User: The target is a DUF86 domain-containing protein from Halobacteria.

Target sequence: MVDEDVVVDRLELINQYSNECKKMRNVSRDEYLEDIVLQRAVERSLMNAIQSCIDLASHIRANENLGTAETSREEIEALVEADIIATETGAKLAEAVGFRNHLAHRYGDVDHDLVYDVLQDDLEWIDRFQQEIATWFRAR

Starting minibinder: SEVARARRIIRMILLIYAQNNPEMTADSPEFLALLADNQETFGLPEEGSFTREELAEIIREAR

Predicted structure:
Amino acid sequence: MVDEDVVVDRLELINQYSNECKKMRNVSRDEYLEDIVLQRAVERSLMNAIQSCIDLASHIRANENLGTAETSREEIEALVEADIIATETGAKLAEAVGFRNHLAHRYGDVDHDLVYDVLQDDLEWIDRFQQEIATWFRAR
Amino acid sequence: SEVARARRIIRMILLIYAQNNPEMTADSPEFLALLADNQETFGLPEEGSFTREELAEIIREAR
Repeated sequence: MVDEDVVVDRLELINQYSNECKKMRNVSRDEYLEDIVLQRAVERSLMNAIQSCIDLASHIRANENLGTAETSREEIEALVEADIIATETGAKLAEAVGFRNHLAHRYGDVDHDLVYDVLQDDLEWIDRFQQEIATWFRAR
Repeated sequence: SEVARARRIIRMILLIYAQNNPEMTADSPEFLALLADNQETFGLPEEGSFTREELAEIIREAR
């Protein structure tokens, strides 16, 4: 079964990176598009937040014996099938995996308008993911 | 220690709840009920529980 300390460690880490992202929201699109240092900080914090969610999902899947997984999508699907996270939350996390992979593999051609949009408008699923995990964690 | 561990777990649960419920305050009955419920679940004795100031700090951090 899951190690409670690992689950709490992962939730704290997700919270840290999510808060880093939220602190960087107070910027206009034009300012963001002209600030390469800020762009890199936002990209790193978003990637770290997303990866921390994936790592927590992987830990839960493995330690609750919810099957095997070879991909991040399979990690997420295991949690949805077990009713640990909602279908909508799983769909958002799967989209975020694709976004993170895009950031990790672009060689100088990141869509900075898209990253800005994600920063401003598309982080609330992380709060829902944490709440759904916390609800499952306290009820188990 | 077991008390420290219980406090850490409960603190994270309260923080996540507050983040998802921005109207909560340290005095909200729903928030206090969540605290009491998790004290029972994780075995946190009353003398090791959260002070009002500590709950207010959690609420501030959630903002």

Reply: Every structure and every effect on binding described here is computed by a model, not measured.

User: The first round makes R8Q, L34I and E61L in the binder. What happens?

Reply: Binder Arg8 lies against target Val8 and forms salt bridges with Asp9 and Glu12. Binder Leu34 has no lasting contact, and Glu61 only grazes target Asn15. The variant comes out far behind in the prediction and cannot be placed reliably on the target. Losing the positive charge beside those acidic residues is a likely cause, though the mutations are not separated. The starting sequence remains the working design.

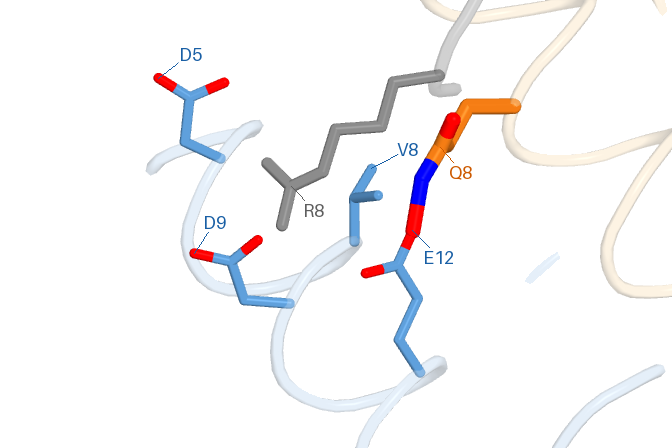
R8Q near target Asp5, Val8, Asp9 and Glu12, with the old side chain gray, the new one orange and target residues blue. These views use one predicted model apiece and draw its polar contacts as dashes; the text follows the consensus of the predictions, so the two can differ.

User: What about M12I?

Reply: Binder Met12, on helix 1, rests against target Leu11 and Glu12. Isoleucine comes out ahead and enters the working design. It touches the same residues, while binder Ile16 loses contact with target Ala134. A branched, less flexible hydrophobic side chain may fit this spot more snugly.

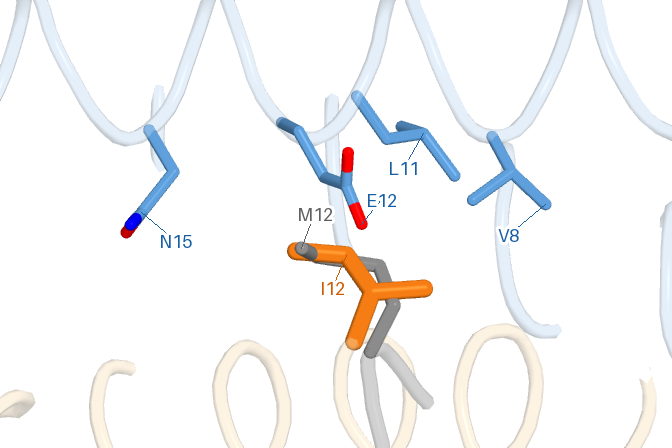
M12I beside target Val8, Leu11, Glu12 and Asn15.

User: And R8Y, I16S and N38Y together?

Reply: Binder Arg8 pairs with target Asp9 and Glu12, Ile16 covers target Leu11, Gln130 and Gln131, and Asn38 hydrogen-bonds to target Arg138. The prediction puts this variant far behind, with no dependable placement. Removing a charge, shrinking a hydrophobic side chain and adding bulk could each contribute.

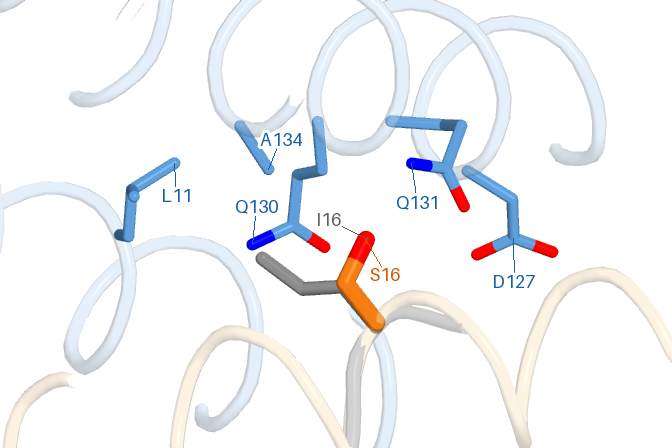
I16S, overlaid on the earlier design's pose, with target Leu11, Asp127, Gln130, Gln131 and Ala134.

User: How do D37M and E46A fare?

Reply: Binder Asp37, on helix 2, forms a salt bridge with target Arg138, while Glu46 sits in a binder loop without regular contact. The pair comes out ahead, and both are carried forward. Met37 leans against target Arg138, and binder Ile9 gains contact with target Val8. Packing along the arginine may make up for the lost charge pair, but neither mutation can be credited alone.

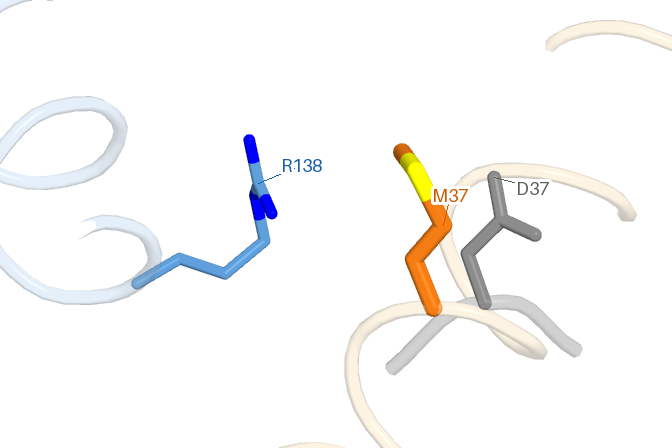
D37M beside target Arg138.

User: What do N38Q and F42V do?

Reply: On binder helix 2, Asn38 touches target Arg138, and Phe42 meets target Phe137. This round lands far behind the working design. Gln38 still reaches Arg138, but Val42 makes no consistent contact. New contacts from binder Ile12 to target Val8 and from binder Ile13 to target Arg138 do not compensate. Valine is probably too short to replace the packing between aromatic rings, though N38Q may contribute.

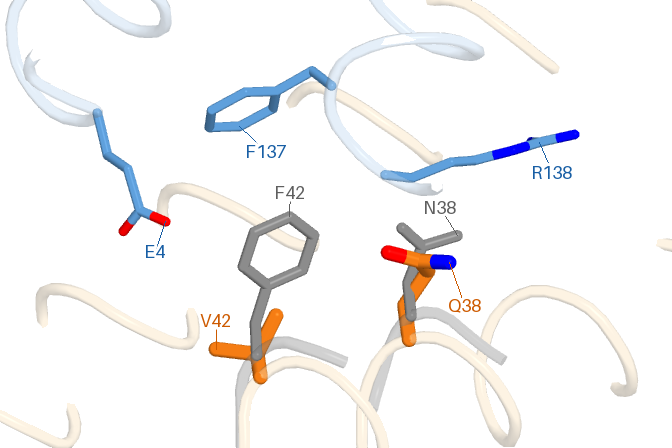
F42V and N38Q with target Glu4, Phe137 and Arg138.

User: And S28T?

Reply: Ser28 lies in a binder loop and does not engage the target. The variant comes out about level and is not kept. Threonine also stays clear of the interface, which probably explains why little changes.

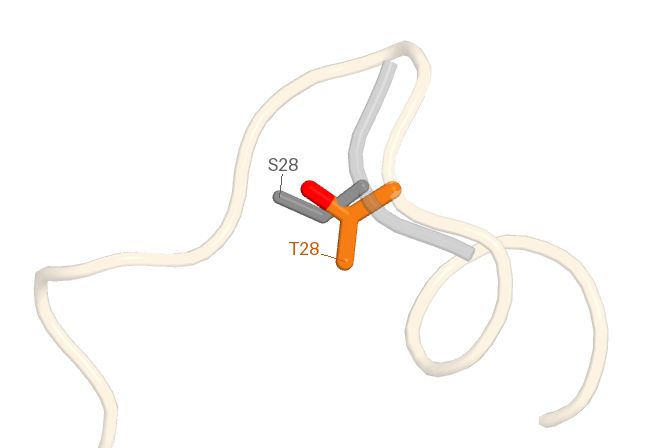
S28T, with no target residue near enough to draw.

User: What happens with R8Y alone?

Reply: Binder Arg8 lies along target Val8 and Glu12, with salt bridges to Asp9 and Glu12. Tyrosine falls far behind in the prediction, and the binder's placement becomes uncertain. This isolates position 8 and suggests that a neutral ring cannot stand in for a long, positive side chain at this acidic patch.

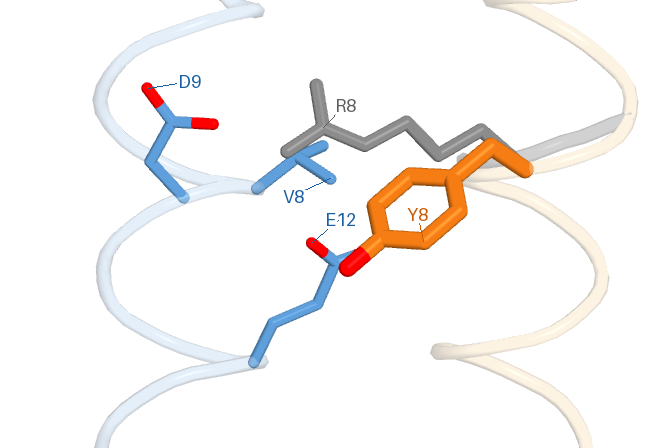
R8Y, overlaid on the earlier design's pose, with target Val8, Asp9 and Glu12.

User: How about I12Q with A46E?

Reply: Binder Ile12 touches target Leu11, Glu12 and Asn15, whereas binder Ala46 is off the interface. The result is far behind, with no reliable arrangement of the complex. A polar amide beside target Leu11 is the likelier cause, since earlier designs form an interface with Glu46 present.

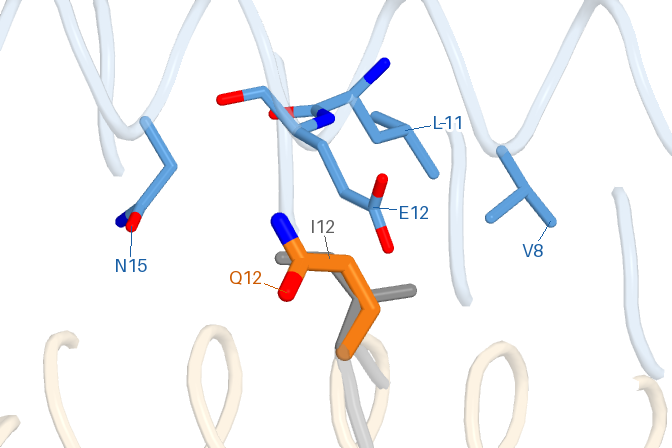
I12Q, overlaid on the earlier design's pose, with target Val8, Leu11, Glu12 and Asn15.

User: And R8P with Y17S?

Reply: Binder Arg8 holds its salt bridges to target Asp9 and Glu12, while Tyr17 just brushes target Gln131. This pair comes out far behind and has no trustworthy position on the target. Proline removes the charge and lacks the backbone NH that a helix uses for hydrogen bonding, so it may also distort helix 1. The share due to Y17S is unknown.

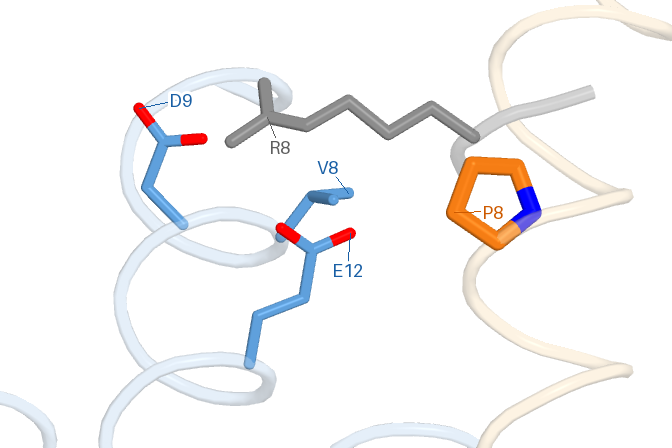
R8P beside target Val8, Asp9 and Glu12.

User: What comes of R5E, I13V and I16L?

Reply: Binder Arg5 forms salt bridges with target Glu4 and Asp5. Ile13 skims target Ala134 and Phe137, and Ile16 sits against target Leu11, Gln130, Gln131 and Ala134. The prediction leaves the variant far behind, without a clear binding position. Glutamate at position 5 plausibly repels the target's acids, though the hydrophobic swaps could also disturb the fit.

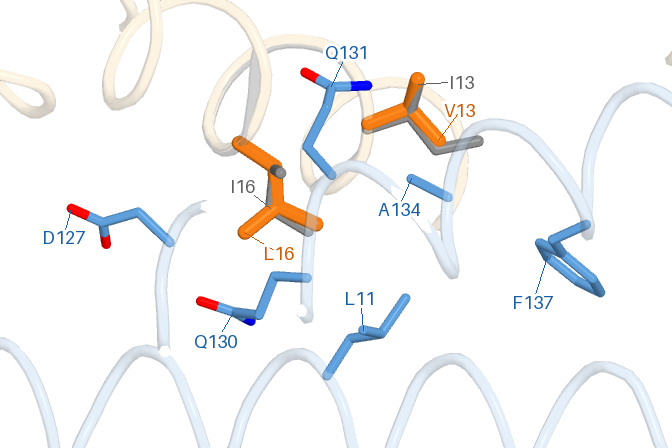
I16L and I13V, overlaid on the earlier design's pose, with target Leu11, Asp127, Gln130, Gln131, Ala134 and Phe137.

User: And R5K?

Reply: Binder Arg5 again bridges target Glu4 and Asp5. Lysine comes out behind. It pairs only with Glu4, and binder Arg8 loses its packing against target Glu12, although binder Ile9 now touches target Glu4 and Asn20 hydrogen-bonds to target Gln131. Charge alone seems insufficient: arginine's broad guanidinium group may span neighboring acids better than lysine's amine.

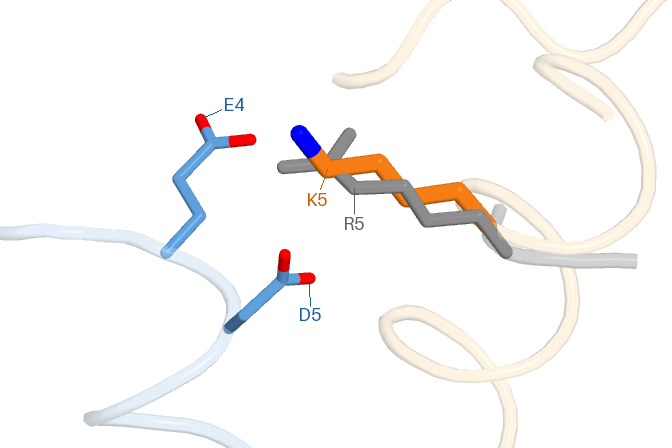
R5K beside target Glu4 and Asp5.

User: What about I12A and T41I?

Reply: Binder Ile12 contacts target Leu11, Glu12 and Asn15, and Thr41 only grazes target Arg138. The variant ends up far behind. Ala12 scarcely reaches target Val8 and Glu12, and Ile41 stays marginal. Binder Asn20 gains a hydrogen bond to target Gln131, while Arg8 loses packing against target Glu12. Alanine probably leaves too much space unfilled.

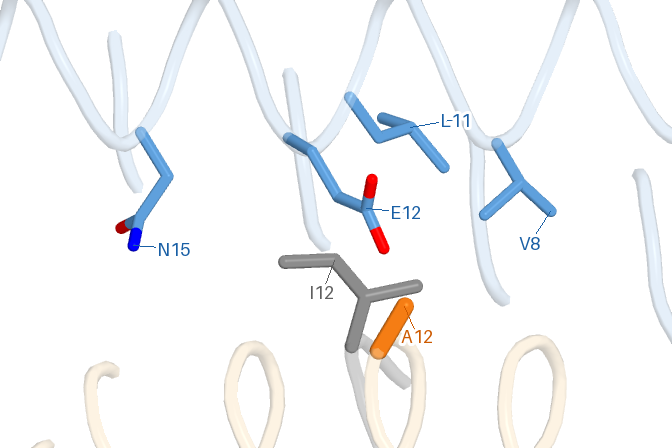
I12A with target Val8, Leu11, Glu12 and Asn15.

User: How does a round of M37D, N38T and G48D go?

Reply: Binder Met37 and Asn38 both rest against target Arg138, while the binder's loop residue Gly48 has no regular contact. This combination comes out ahead and becomes the working design. Asp37 restores the salt bridge to Arg138, Thr38 lies against the same residue, and Asp48 stays off the interface.

Binder Ile12, Ile13 and Tyr17 gain contacts with target Val8, Arg138 and Gln131, respectively, while Arg8 loses packing against target Glu12. Helix 1 may be seated better. Opposite swaps at position 37 have each been part of a gain, so neither residue is shown to be superior there.

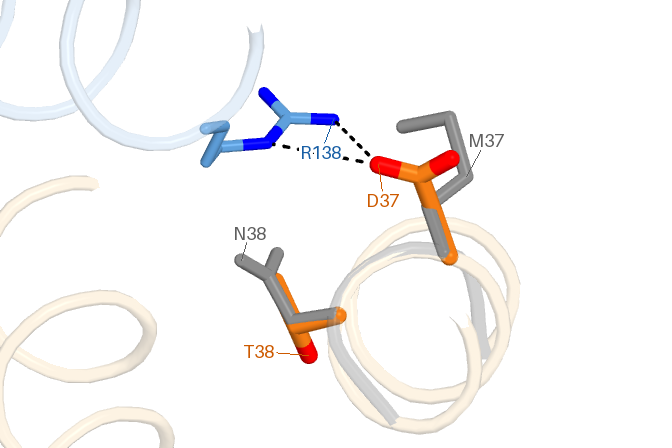
N38T and M37D beside target Arg138.

User: What do I12L, L15F and F42Y give?

Reply: Binder Ile12 touches target Val8, Leu11 and Glu12, Leu15 brushes target Asn15, and Phe42 meets target Phe137. In the prediction, the variant falls behind. Leu12 and Tyr42 keep those partners, and Phe15 settles against Asn15. Binder Ile9 loses target Phe137, and Gln19 trades its hydrogen bond with target Asn15 for bonds to Asp127 and Gln130. The larger side chains may shift helix 1, but the contacts single out no cause.

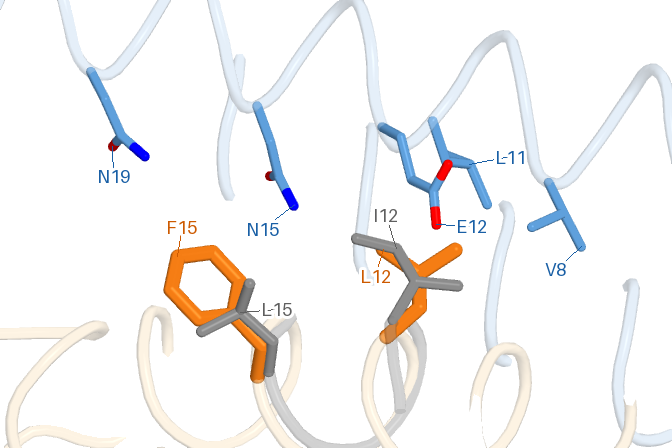
I12L and L15F with target Val8, Leu11, Glu12, Asn15 and Asn19.

User: And I12L by itself?

Reply: Binder Ile12 starts against target Val8, Leu11 and Glu12. Leucine comes out roughly even and is not adopted. It keeps those contacts, and binder Asn20 gains a hydrogen bond to the backbone of target Arg128, while Arg8 loses target Val8 and Ile9 loses target Phe137. Position 12 appears to accept either isomer, which points to L15F, F42Y or the combination for the previous setback.

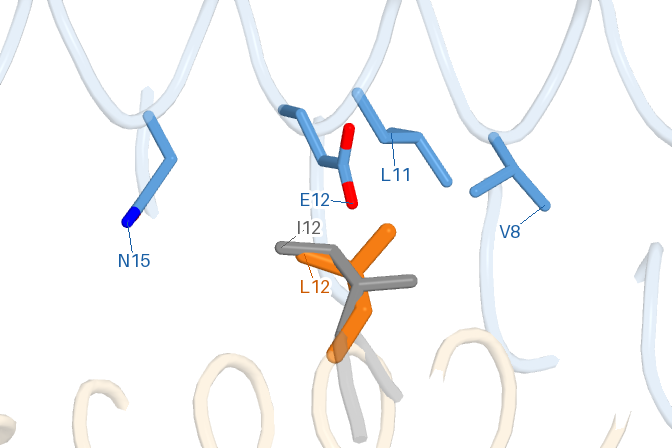
I12L with target Val8, Leu11, Glu12 and Asn15.

User: What about I9K, I12Q and T38L?

Reply: Binder Ile9 touches target Val8 and Phe137, Ile12 covers target Val8, Leu11 and Glu12, and Thr38 meets target Arg138. The trio comes out far behind. Gln12 and Leu38 keep the same partners. Lys9 still touches target Val8 but leaves Phe137 and forms a salt bridge with Glu4, while binder Arg5 loses its bridges to target Glu4 and Asp5. Lysine may compete with Arg5, and polar groups at positions 9 and 12 probably suit the hydrophobic surface poorly.

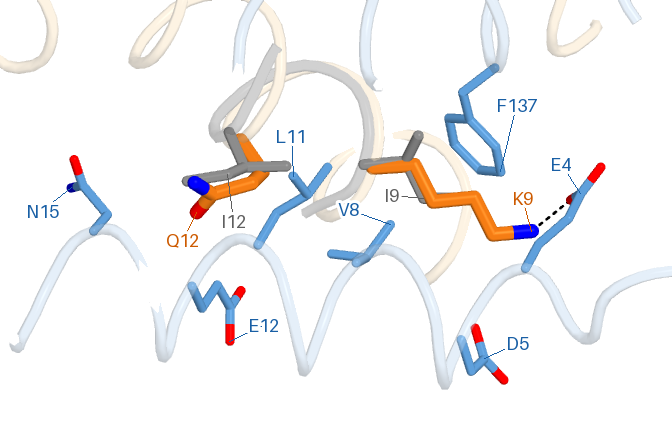
I12Q and I9K with target Glu4, Asp5, Val8, Leu11, Glu12, Asn15 and Phe137.

User: How do I12T and L34G do?

Reply: Binder Ile12 lies against target Val8, Leu11 and Glu12, and Leu34 by now rests on target Arg138. The prediction places this pair far behind. Thr12 still touches Val8 and Leu11 and hydrogen-bonds to Glu12, but Gly34 hardly reaches Arg138. Binder Ile13 moves from target Arg138 to Phe137, and binder Thr41 bonds to the Arg138 backbone. The new hydrogen bonds apparently cannot repay the lost hydrophobic bulk, and glycine may also loosen helix 2.

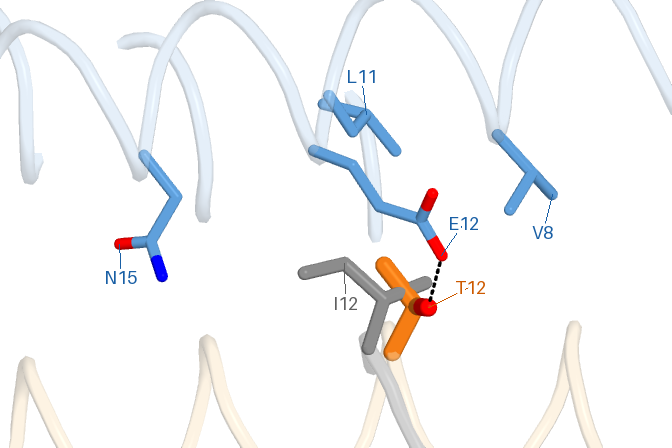
I12T with target Val8, Leu11, Glu12 and Asn15.

User: And A26P?

Reply: Ala26 is in a binder loop, with no persistent target contact. The result is about level, so the working design stands. Pro26 also stays off the target, though binder Ile12 loses touch with target Val8. The loop seems to tolerate proline's rigidity.

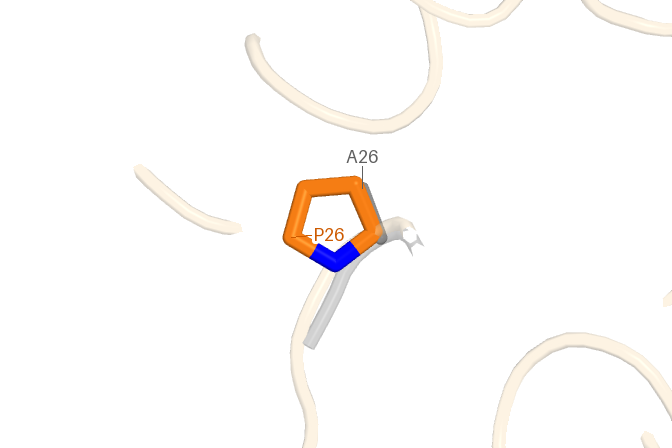
A26P, with no target residue near enough to draw.

User: What happens with R8Y and Y17R?

Reply: Binder Arg8 touches target Val8 and pairs with Asp9 and Glu12. Binder Tyr17 now lies against target Gln131 and Arg138, with hydrogen bonds to Thr135 and Arg138. The variant comes out far behind and cannot be positioned with confidence. R8Y alone does similar damage in an earlier round, and Arg17 may add repulsion from target Arg138.

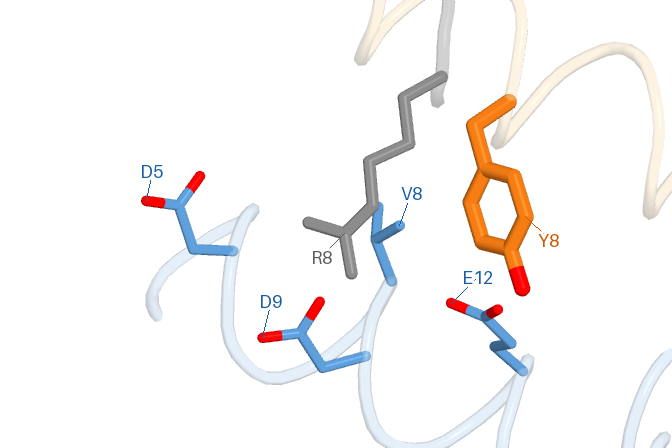
R8Y beside target Asp5, Val8, Asp9 and Glu12.

User: Which design is best overall?

Reply: It is the working design carrying M12I, N38T, E46A and G48D, with position 37 back at its original aspartate. It comes out far ahead of the start in the prediction, with a confidently modelled interface.

Final sequence: SEVARARRIIRIILLIYAQNNPEMTADSPEFLALLADTQETFGLPAEDSFTREELAEIIREAR

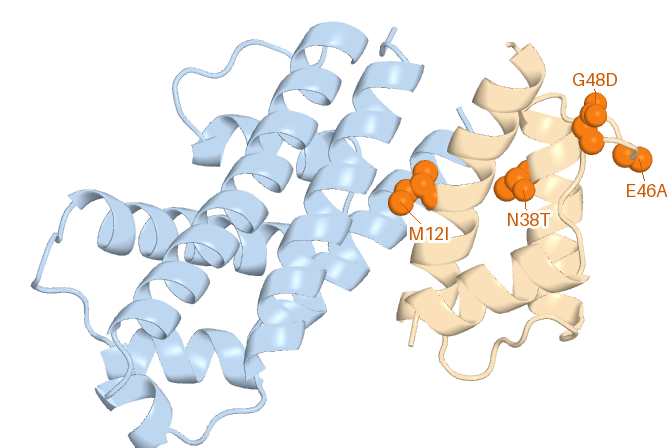
The whole final complex, with the target pale blue, the binder pale orange and side chains that differ from the start as orange spheres.

User: What does this target want from a binder?

Reply: The predictions favor a helix with arginines at binder positions 5 and 8, facing target Glu4, Asp5, Asp9 and Glu12. Beside them, they favor sizable hydrophobic side chains: isoleucine or leucine at 12 against target Val8 and Leu11, Ile9 and Phe42 against target Phe137, and Ile16 against target Leu11 and Ala134. Single mutations support the choices at 5, 8 and 12, while the rest are inferred from combinations.

The best model also has a polar rim, with hydrogen bonds from binder Tyr17 to target Thr135 and Arg138, Gln19 to target Asn15, Asn20 to the target's Asp127 backbone, and Asn21 to target Gln131. Binder Ile13, Leu34 and Thr38 surround target Arg138, and Asp37 supplies the opposite charge.

The loop mutations at 26 and 28 make little difference. The predictions argue against replacing either arginine, even with lysine at 5, and more tentatively against small or polar residues at 9, 12 and 16, a short side chain at 42, and proline or glycine within the contacting helices.